The target is a UTRA domain-containing protein from Yersinia alsatica, possibly one domain of a longer chain. The site pairs a largely hydrophobic helical surface with the neighbouring β-strands, and the binder is a nanobody, numbered sequentially along its chain. Every structure and change in binding here is computed, not measured.

Target sequence: MVRSDPYALISDLIEKNYGVKSKEVRQTITAVGVSPKIAKVLGVEPGSPALRIVRRYVDHNGETFVMTISIHPADRYACSIVLRPQS

Starting nanobody: EVQLVESGGGLVQPGGSLRLSCAASGSLSNIIVMAWYRQAPGKGRELVAGIFSGGKTNYADSVKGRFTISRDNAKNTLYLQMNSLRPEDTAVYYCAFVDLPLGLVDLEAYWGQGTLVTVSS

At the start, the binder's CDR2 lies against target Phe65 and Val66, its CDR1 and framework surround target Tyr18, and its CDR3 reaches target Pro6, Ile10 and Ile71. Each design mutates the template, meaning the best binder so far, and is compared with it.

## Design 1: position 53

Q: If S53N is the only difference from the template, does predicted binding stay the same?

A: No, it increases. In CDR2, Ser53 only grazes the target strand. Asn53 rests against target Val66 and hydrogen-bonds to the backbone of target Met67, so the longer amide probably supplies reach that serine lacks. S53N enters the template.

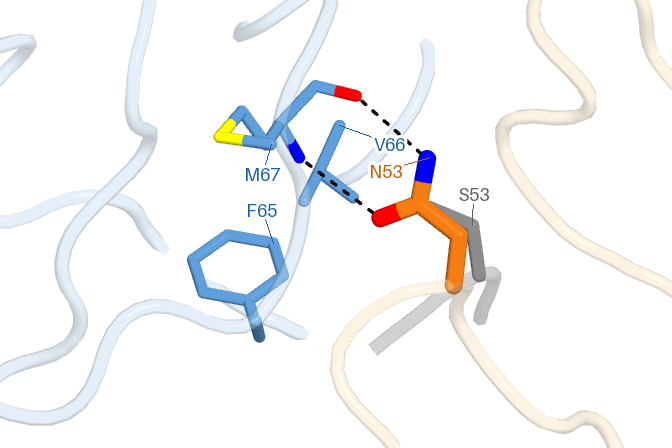
S53N beside target Phe65, Val66 and Met67, with the old side chain gray, the new one orange and target residues blue. Only one of the repeated predictions is pictured each time, with dashes for its possible hydrogen bonds; the text follows the consensus of the predictions, so the two can differ.

## Design 2: positions 54, 56 and 100

Q: G54Y/K56I/L100S impairs predicted recognition of the target. True?

A: True, severely, and the binder cannot be placed reliably. The mutations add bulk where Gly54 bonds to target Phe65, remove Lys56's salt bridge to target Asp59, and shorten Leu100 beside target Thr68. Any could be responsible.

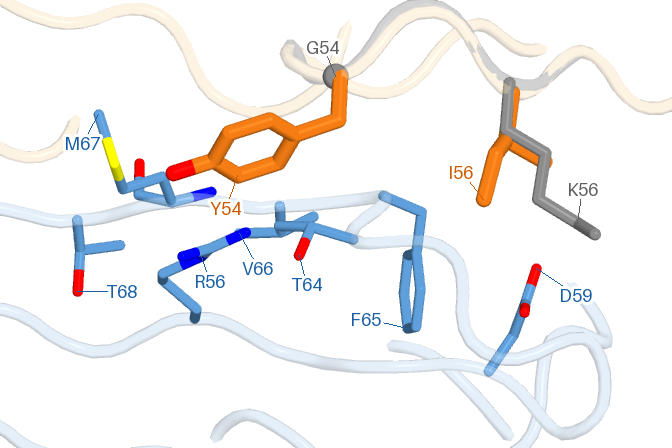
G54Y and K56I laid onto the template's pose, near target Asp59 and Phe65.

## Design 3: position 100

Q: Does L100F damage modelled binding?

A: It does; binding suffers. In CDR3, Phe100 keeps leucine's contact with target Thr68 and adds target Ile10. However, CDR1 loses Asn30's contacts with target Thr68 and Ile69, and Ile32's with target Ile14. The ring may crowd the neighbouring loop.

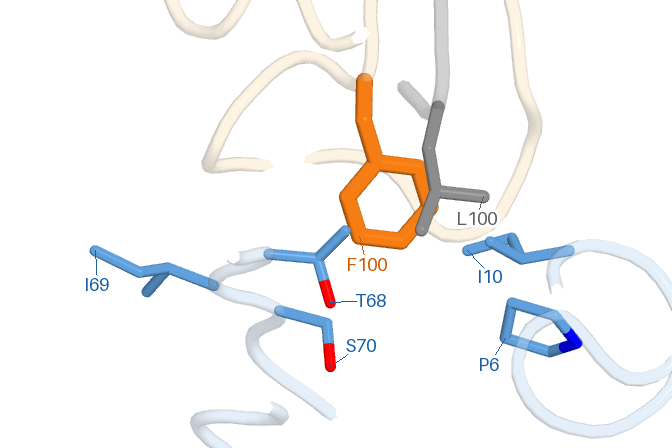
L100F near target Ile10 and Thr68.

## Design 4: positions 54, 58 and 106

Q: Does G54L/N58I/D106N raise predicted binding?

A: It does, greatly. Leu54 keeps glycine's backbone hydrogen bond to target Phe65 and spreads its side chain along target Thr64 to Met67. Ile58 trades a backbone hydrogen bond with target Tyr18 for nonpolar contact, though binder Tyr37 loses some contact with that residue. Asn106 brushes target Leu9, where aspartate had no steady partner. Added hydrophobic burial is a plausible cause, but no mutation is isolated. All three join the template.

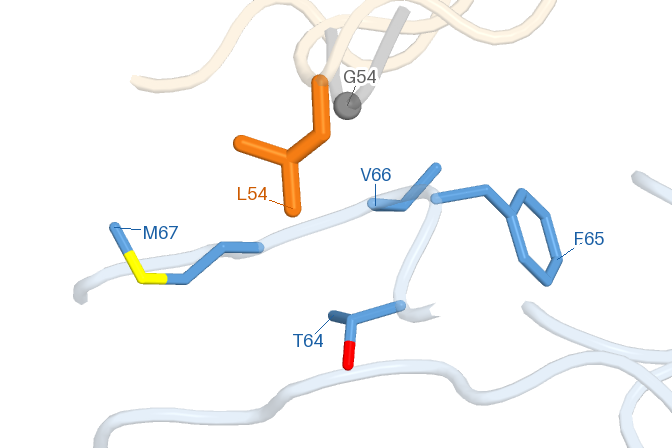
G54L beside target Thr64, Phe65, Val66 and Met67.

## Design 5: positions 54, 102 and 104

Q: What is the computed binding outcome of L54S/L102F/L104F?

A: Badly impaired binding, with no dependable model of the complex. Serine gives up Leu54's nonpolar surface, while rings replace Leu102, against target Ile38 and Ile71, and Leu104, at the fringe near target His72. Their effects cannot be separated.

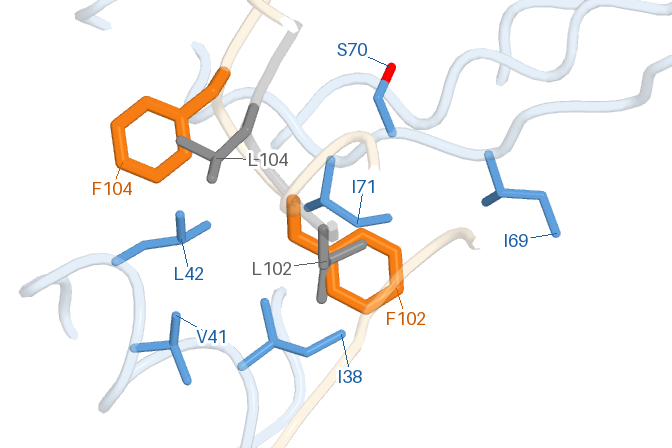
L102F and L104F near target Ile38, Leu42 and Ile71.

## Design 6: positions 30, 52 and 54

Q: Suppose I am considering ordering N30I/F52Y/L54F. Is it expected to bind better or worse than the template?

A: Far worse, and its placement is uncertain. Ile30 has no side-chain group to replace Asn30's hydrogen bond to target Ile69. Tyr52 brings a hydroxyl toward target Ile14 and Val20, and Phe54 adds bulk beside the strand. Each is a possible liability.

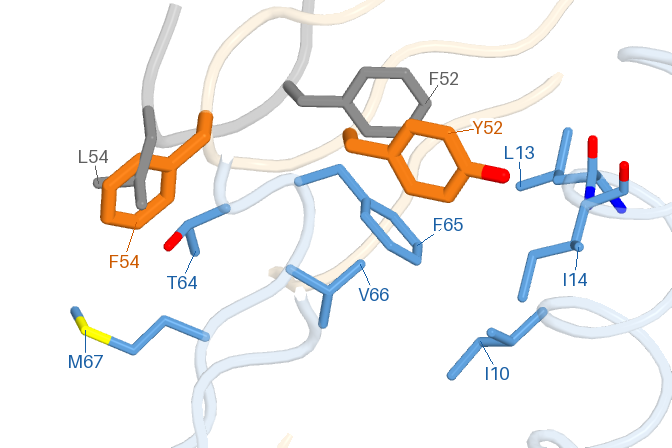
F52Y and L54F near target Ile14, Phe65 and Val66.

## Design 7: position 33

Q: With V33Y as the sole change, does modelled binding hold steady?

A: No, it falls sharply. Like valine, Tyr33 in CDR1 touches target Tyr18, and binder Val98 now does too. But framework Tyr37 and Leu47 lose their hold on that residue, and Asn30 leaves target Thr68. The larger ring seems to disrupt the cradle around target Tyr18.

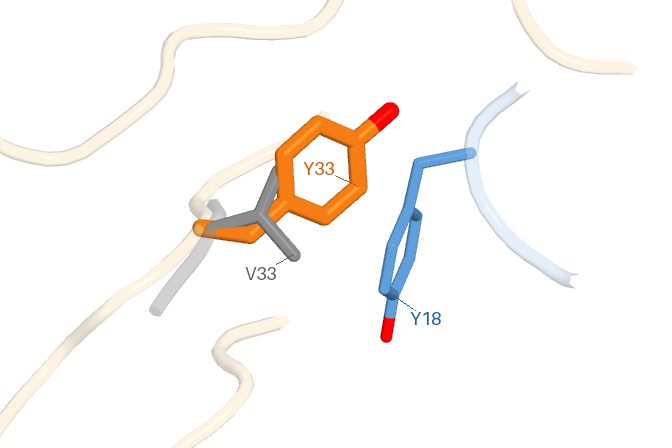
V33Y beside target Tyr18.

## Design 8: position 56

Q: Is it true that K56Y impairs predicted recognition?

A: Yes, markedly. Tyr56 retains lysine's contacts with target Val20 and Phe65 but cannot form its salt bridge with target Asp59. Binder Leu54 also loses its backbone bond to the strand. Nonpolar contact alone appears insufficient here.

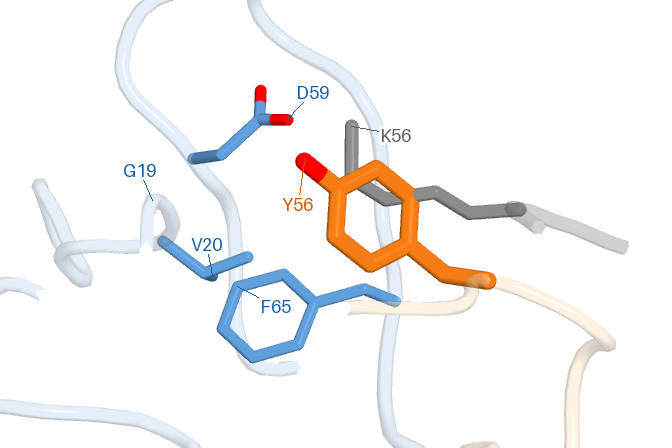
K56Y near target Val20, Asp59 and Phe65.

## Design 9: positions 52 and 107

Q: Does F52Y/L107S harm computed binding?

A: It does, heavily, and the binder shifts. Tyr52 hydrogen-bonds to the backbone of target Leu13 and Val20 but gives up phenylalanine's contacts with target Ile14 and Tyr18. Ser107 scarcely reaches target Ile10, whereas leucine covered it and Leu13. Binder Val33, Tyr37 and Ile58 also lose contacts with target Tyr18. The new hydrogen bonds apparently cannot repay the lost packing.

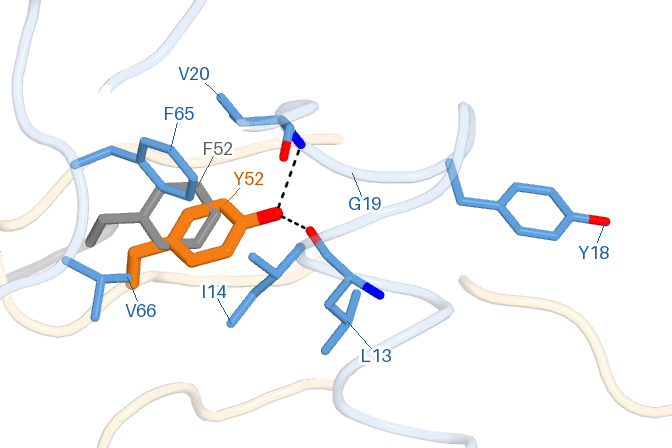
F52Y among target Leu13, Ile14, Tyr18 and Val20.

## Design 10: position 56

Q: Does K56T strengthen predicted binding?

A: It doesn't; it lowers it greatly. The short Thr56 keeps target Phe65 but loses Val20 and the Asp59 salt bridge. Both isolated replacements of Lys56 sacrifice that bridge, suggesting that the positive charge matters.

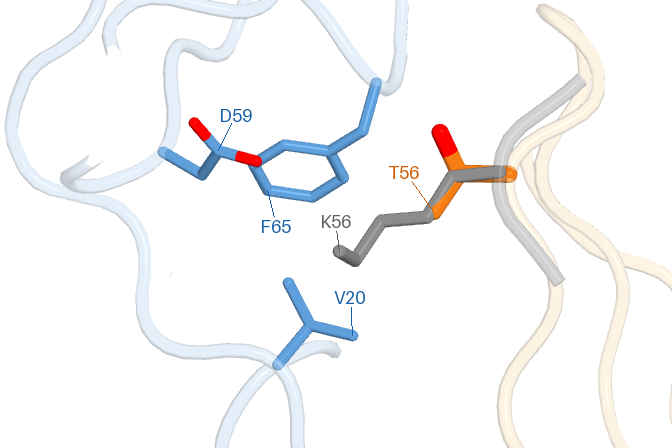
K56T near target Val20, Asp59 and Phe65.

## Design 11: positions 54, 102 and 103

Q: How does modelled binding respond to L54I/L102V/G103K?

A: It is strongly impaired. Ile54 covers the same strand as leucine but loses the backbone bond to target Phe65. Val102 moves from target Ile38, Ser70 and Ile71 to Val41 and Leu42, while Lys103, replacing a lightly engaged glycine, only skims target Val41. Either loop could account for the drop.

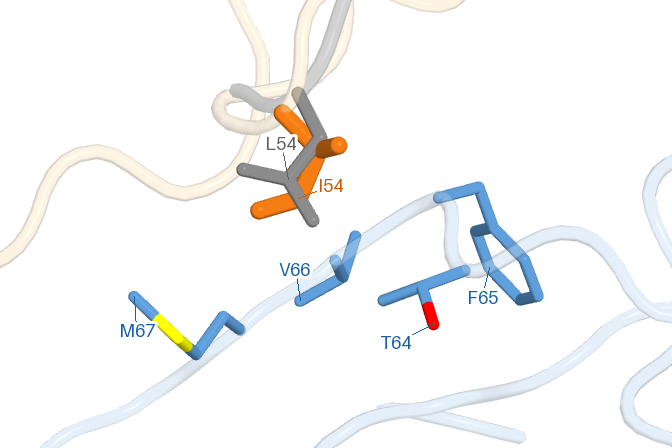
L54I beside target Thr64, Phe65, Val66 and Met67.

## Design 12: positions 30, 32 and 100

Q: If I order N30D/I32V/L100F, should I expect better or worse binding?

A: Worse, by prediction. Phe100 adds target Tyr7 and Ser70 to leucine's contacts. Meanwhile, Asp30 loses target Thr68 and the hydrogen bond to Ile69, and the shorter Val32 loses target Ile14. As in design 3, broader contact at position 100 accompanies a looser CDR1.

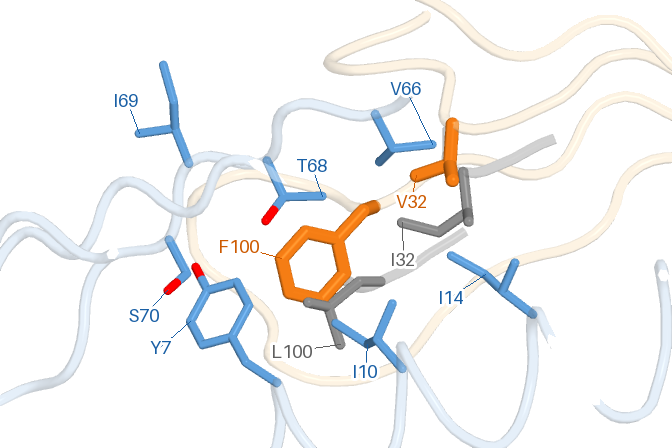
L100F and I32V near target Tyr7, Ile10, Ile14 and Thr68.

## Design 13: positions 30, 54 and 103

Q: If only N30E/L54I/G103L differs from the template, is predicted binding unchanged?

A: No, it decreases greatly. Glu30 preserves asparagine's contacts and Leu103 settles against target Leu42, but binder Tyr37 loses its hydrogen bond to target Tyr18. Ile54 again lacks the bond to target Phe65. Branching next to the backbone may hinder strand pairing, although L54I is never tested alone.

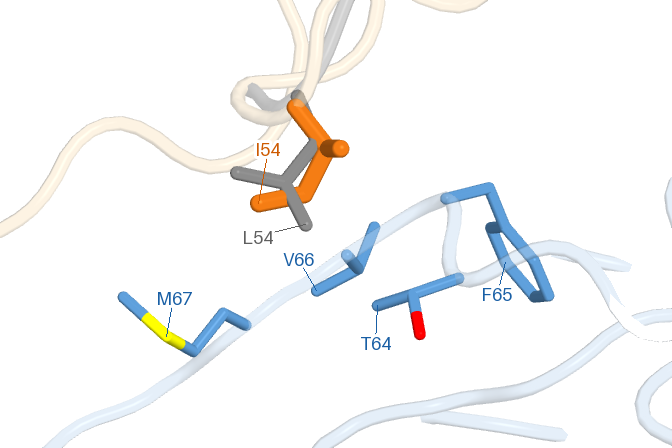
L54I against the target strand from Thr64 to Met67.

## Design 14: positions 98 and 107

Q: V98L/L107P impairs modelled recognition. True?

A: Not true; recognition improves. Pro107 keeps leucine's contacts with target Ile10 and Leu13 and adds Leu9. Binder Asn106 now also rests on target Leu9, and binder Ile32 on target Ile10. Leu98 has no steady contact, where valine grazed target Tyr18. Proline may stiffen CDR3 against the helix, though Leu98 could help indirectly. Both enter the template.

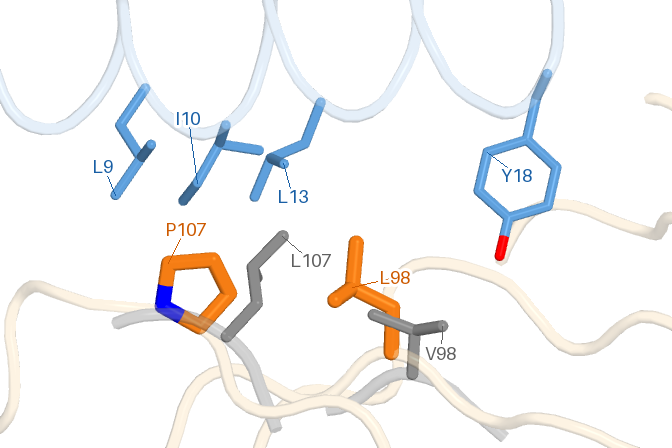
L107P and V98L near target Leu9, Ile10, Leu13 and Tyr18.

## Design 15: positions 100 and 103

Q: Does L100I/G103K damage predicted binding?

A: It does; binding declines. Ile100 keeps target Ile10 but loses Thr68. Lys103 reaches target Val41 and Leu42, yet forfeits the backbone hydrogen bond that Gly103 makes with target Ile71 in this template. Binder Ile32 and Asn53 lose contacts too. Glycine's flexibility may be what permits that bond.

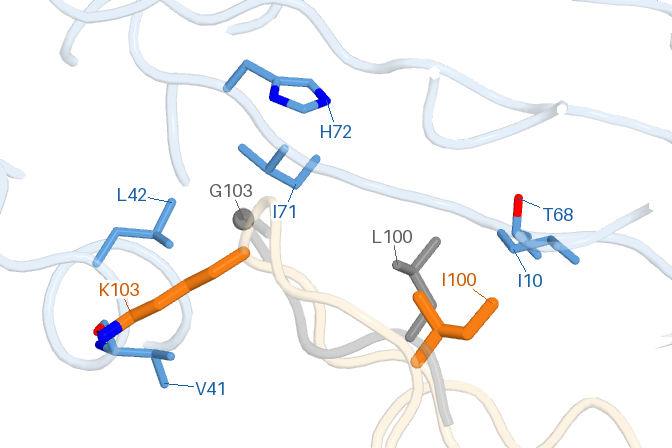
G103K and L100I near target Ile10, Val41, Thr68 and Ile71.

## Design 16: positions 33, 53 and 105

Q: Does V33P/N53Y/V105I raise computed binding?

A: It doesn't; binding plunges, and no trustworthy pose emerges. Proline constrains the backbone beside target Tyr18, tyrosine removes the amide that bonds to target Met67, and isoleucine enlarges the side chain facing target Pro6 and Tyr77. The cause remains unresolved.

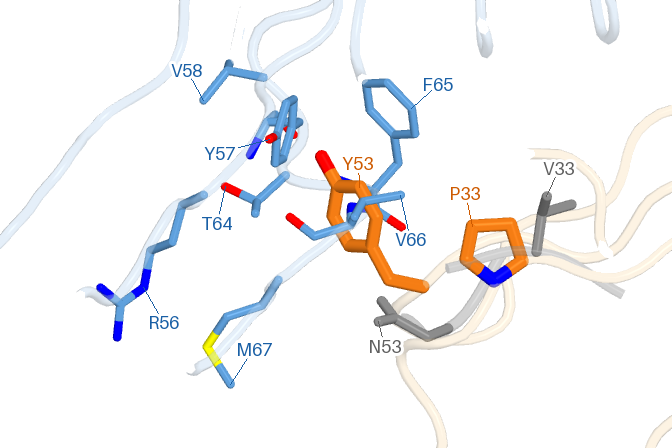
N53Y and V33P laid onto the template's pose, with target Phe65, Val66 and Met67.

## Design 17: positions 56 and 104

Q: What binding outcome is predicted for K56I/L104A?

A: Greatly impaired binding. Ile56 keeps target Phe65 but loses Val20 and the Asp59 salt bridge, and binder Leu54's backbone bond disappears. Ala104, like leucine, hardly meets target His72. Given designs 8 and 10, losing lysine is the likelier cause.

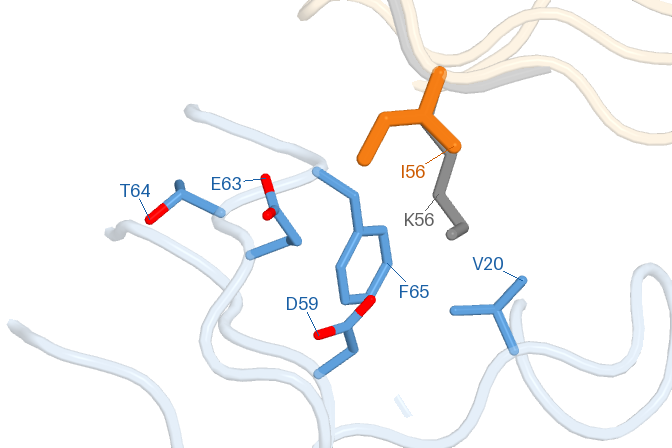
K56I near target Val20, Asp59 and Phe65.

## Design 18: positions 58 and 105

Q: Before I order I58Y/V105A, is it modelled to bind better or worse?

A: Worse; binding drops. Tyr58 touches target Tyr18 just as isoleucine does, while Ala105 keeps target Pro6 but no longer reaches Tyr77. That lost contact may contribute, though the tyrosine cannot be ruled out.

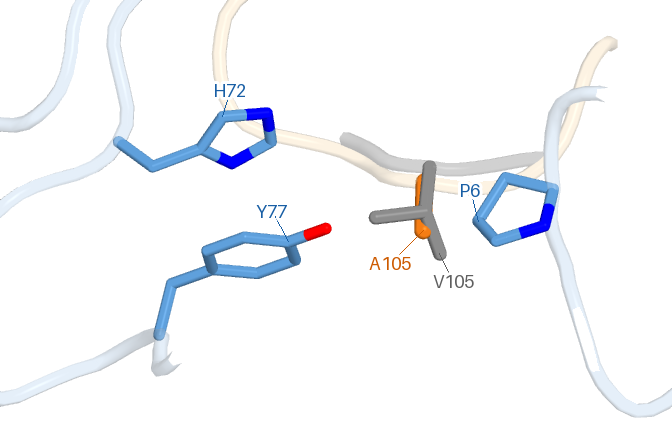
V105A near target Pro6, His72 and Tyr77.

The best binder overall is design 14, carrying S53N/G54L/N58I/V98L/D106N/L107P. It is predicted to bind far better than the starting nanobody, with a confidently modelled interface.

Final nanobody: EVQLVESGGGLVQPGGSLRLSCAASGSLSNIIVMAWYRQAPGKGRELVAGIFNLGKTIYADSVKGRFTISRDNAKNTLYLQMNSLRPEDTAVYYCAFLDLPLGLVNPEAYWGQGTLVTVSS

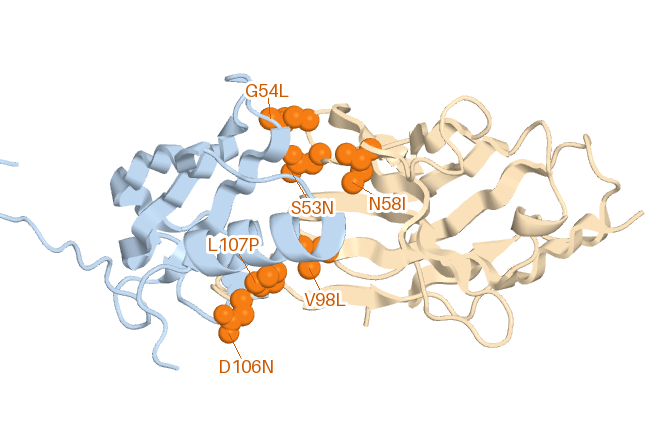
The final complex, with the target pale blue, the binder pale orange and side chains that differ from the start as orange spheres.

So what does this target want? Along its strand, the predictions favor hydrogen bonds to exposed backbone: binder Asn30 to target Ile69, Asn53 to target Met67, Leu54 to target Phe65, and Gly103 to target Ile71. Leucine at binder position 54 adds nonpolar cover while preserving that pairing. Binder Lys56 supplies both a long chain beside target Val20 and a charge for target Asp59.

Elsewhere, the predictions favor hydrophobic side chains of fitting size. Binder Phe52 spans helix and strand, while Val33, Ala35, Tyr37, Leu47 and Ile58 surround target Tyr18. Binder Ile32, Leu100, Val105 and Pro107 cover the helix from target Pro6 to Ile14, and binder Leu102 meets target Ile38 and Ile71.

The clearest things to avoid in the binder are aromatic rings at 33 or 100 and loss of lysine at 56. Tyrosine at 52, isoleucine at 54 and a large side chain at 103 also look unfavorable, though they appear only in combinations. Throughout, the predictions favor new contacts that leave the existing network intact.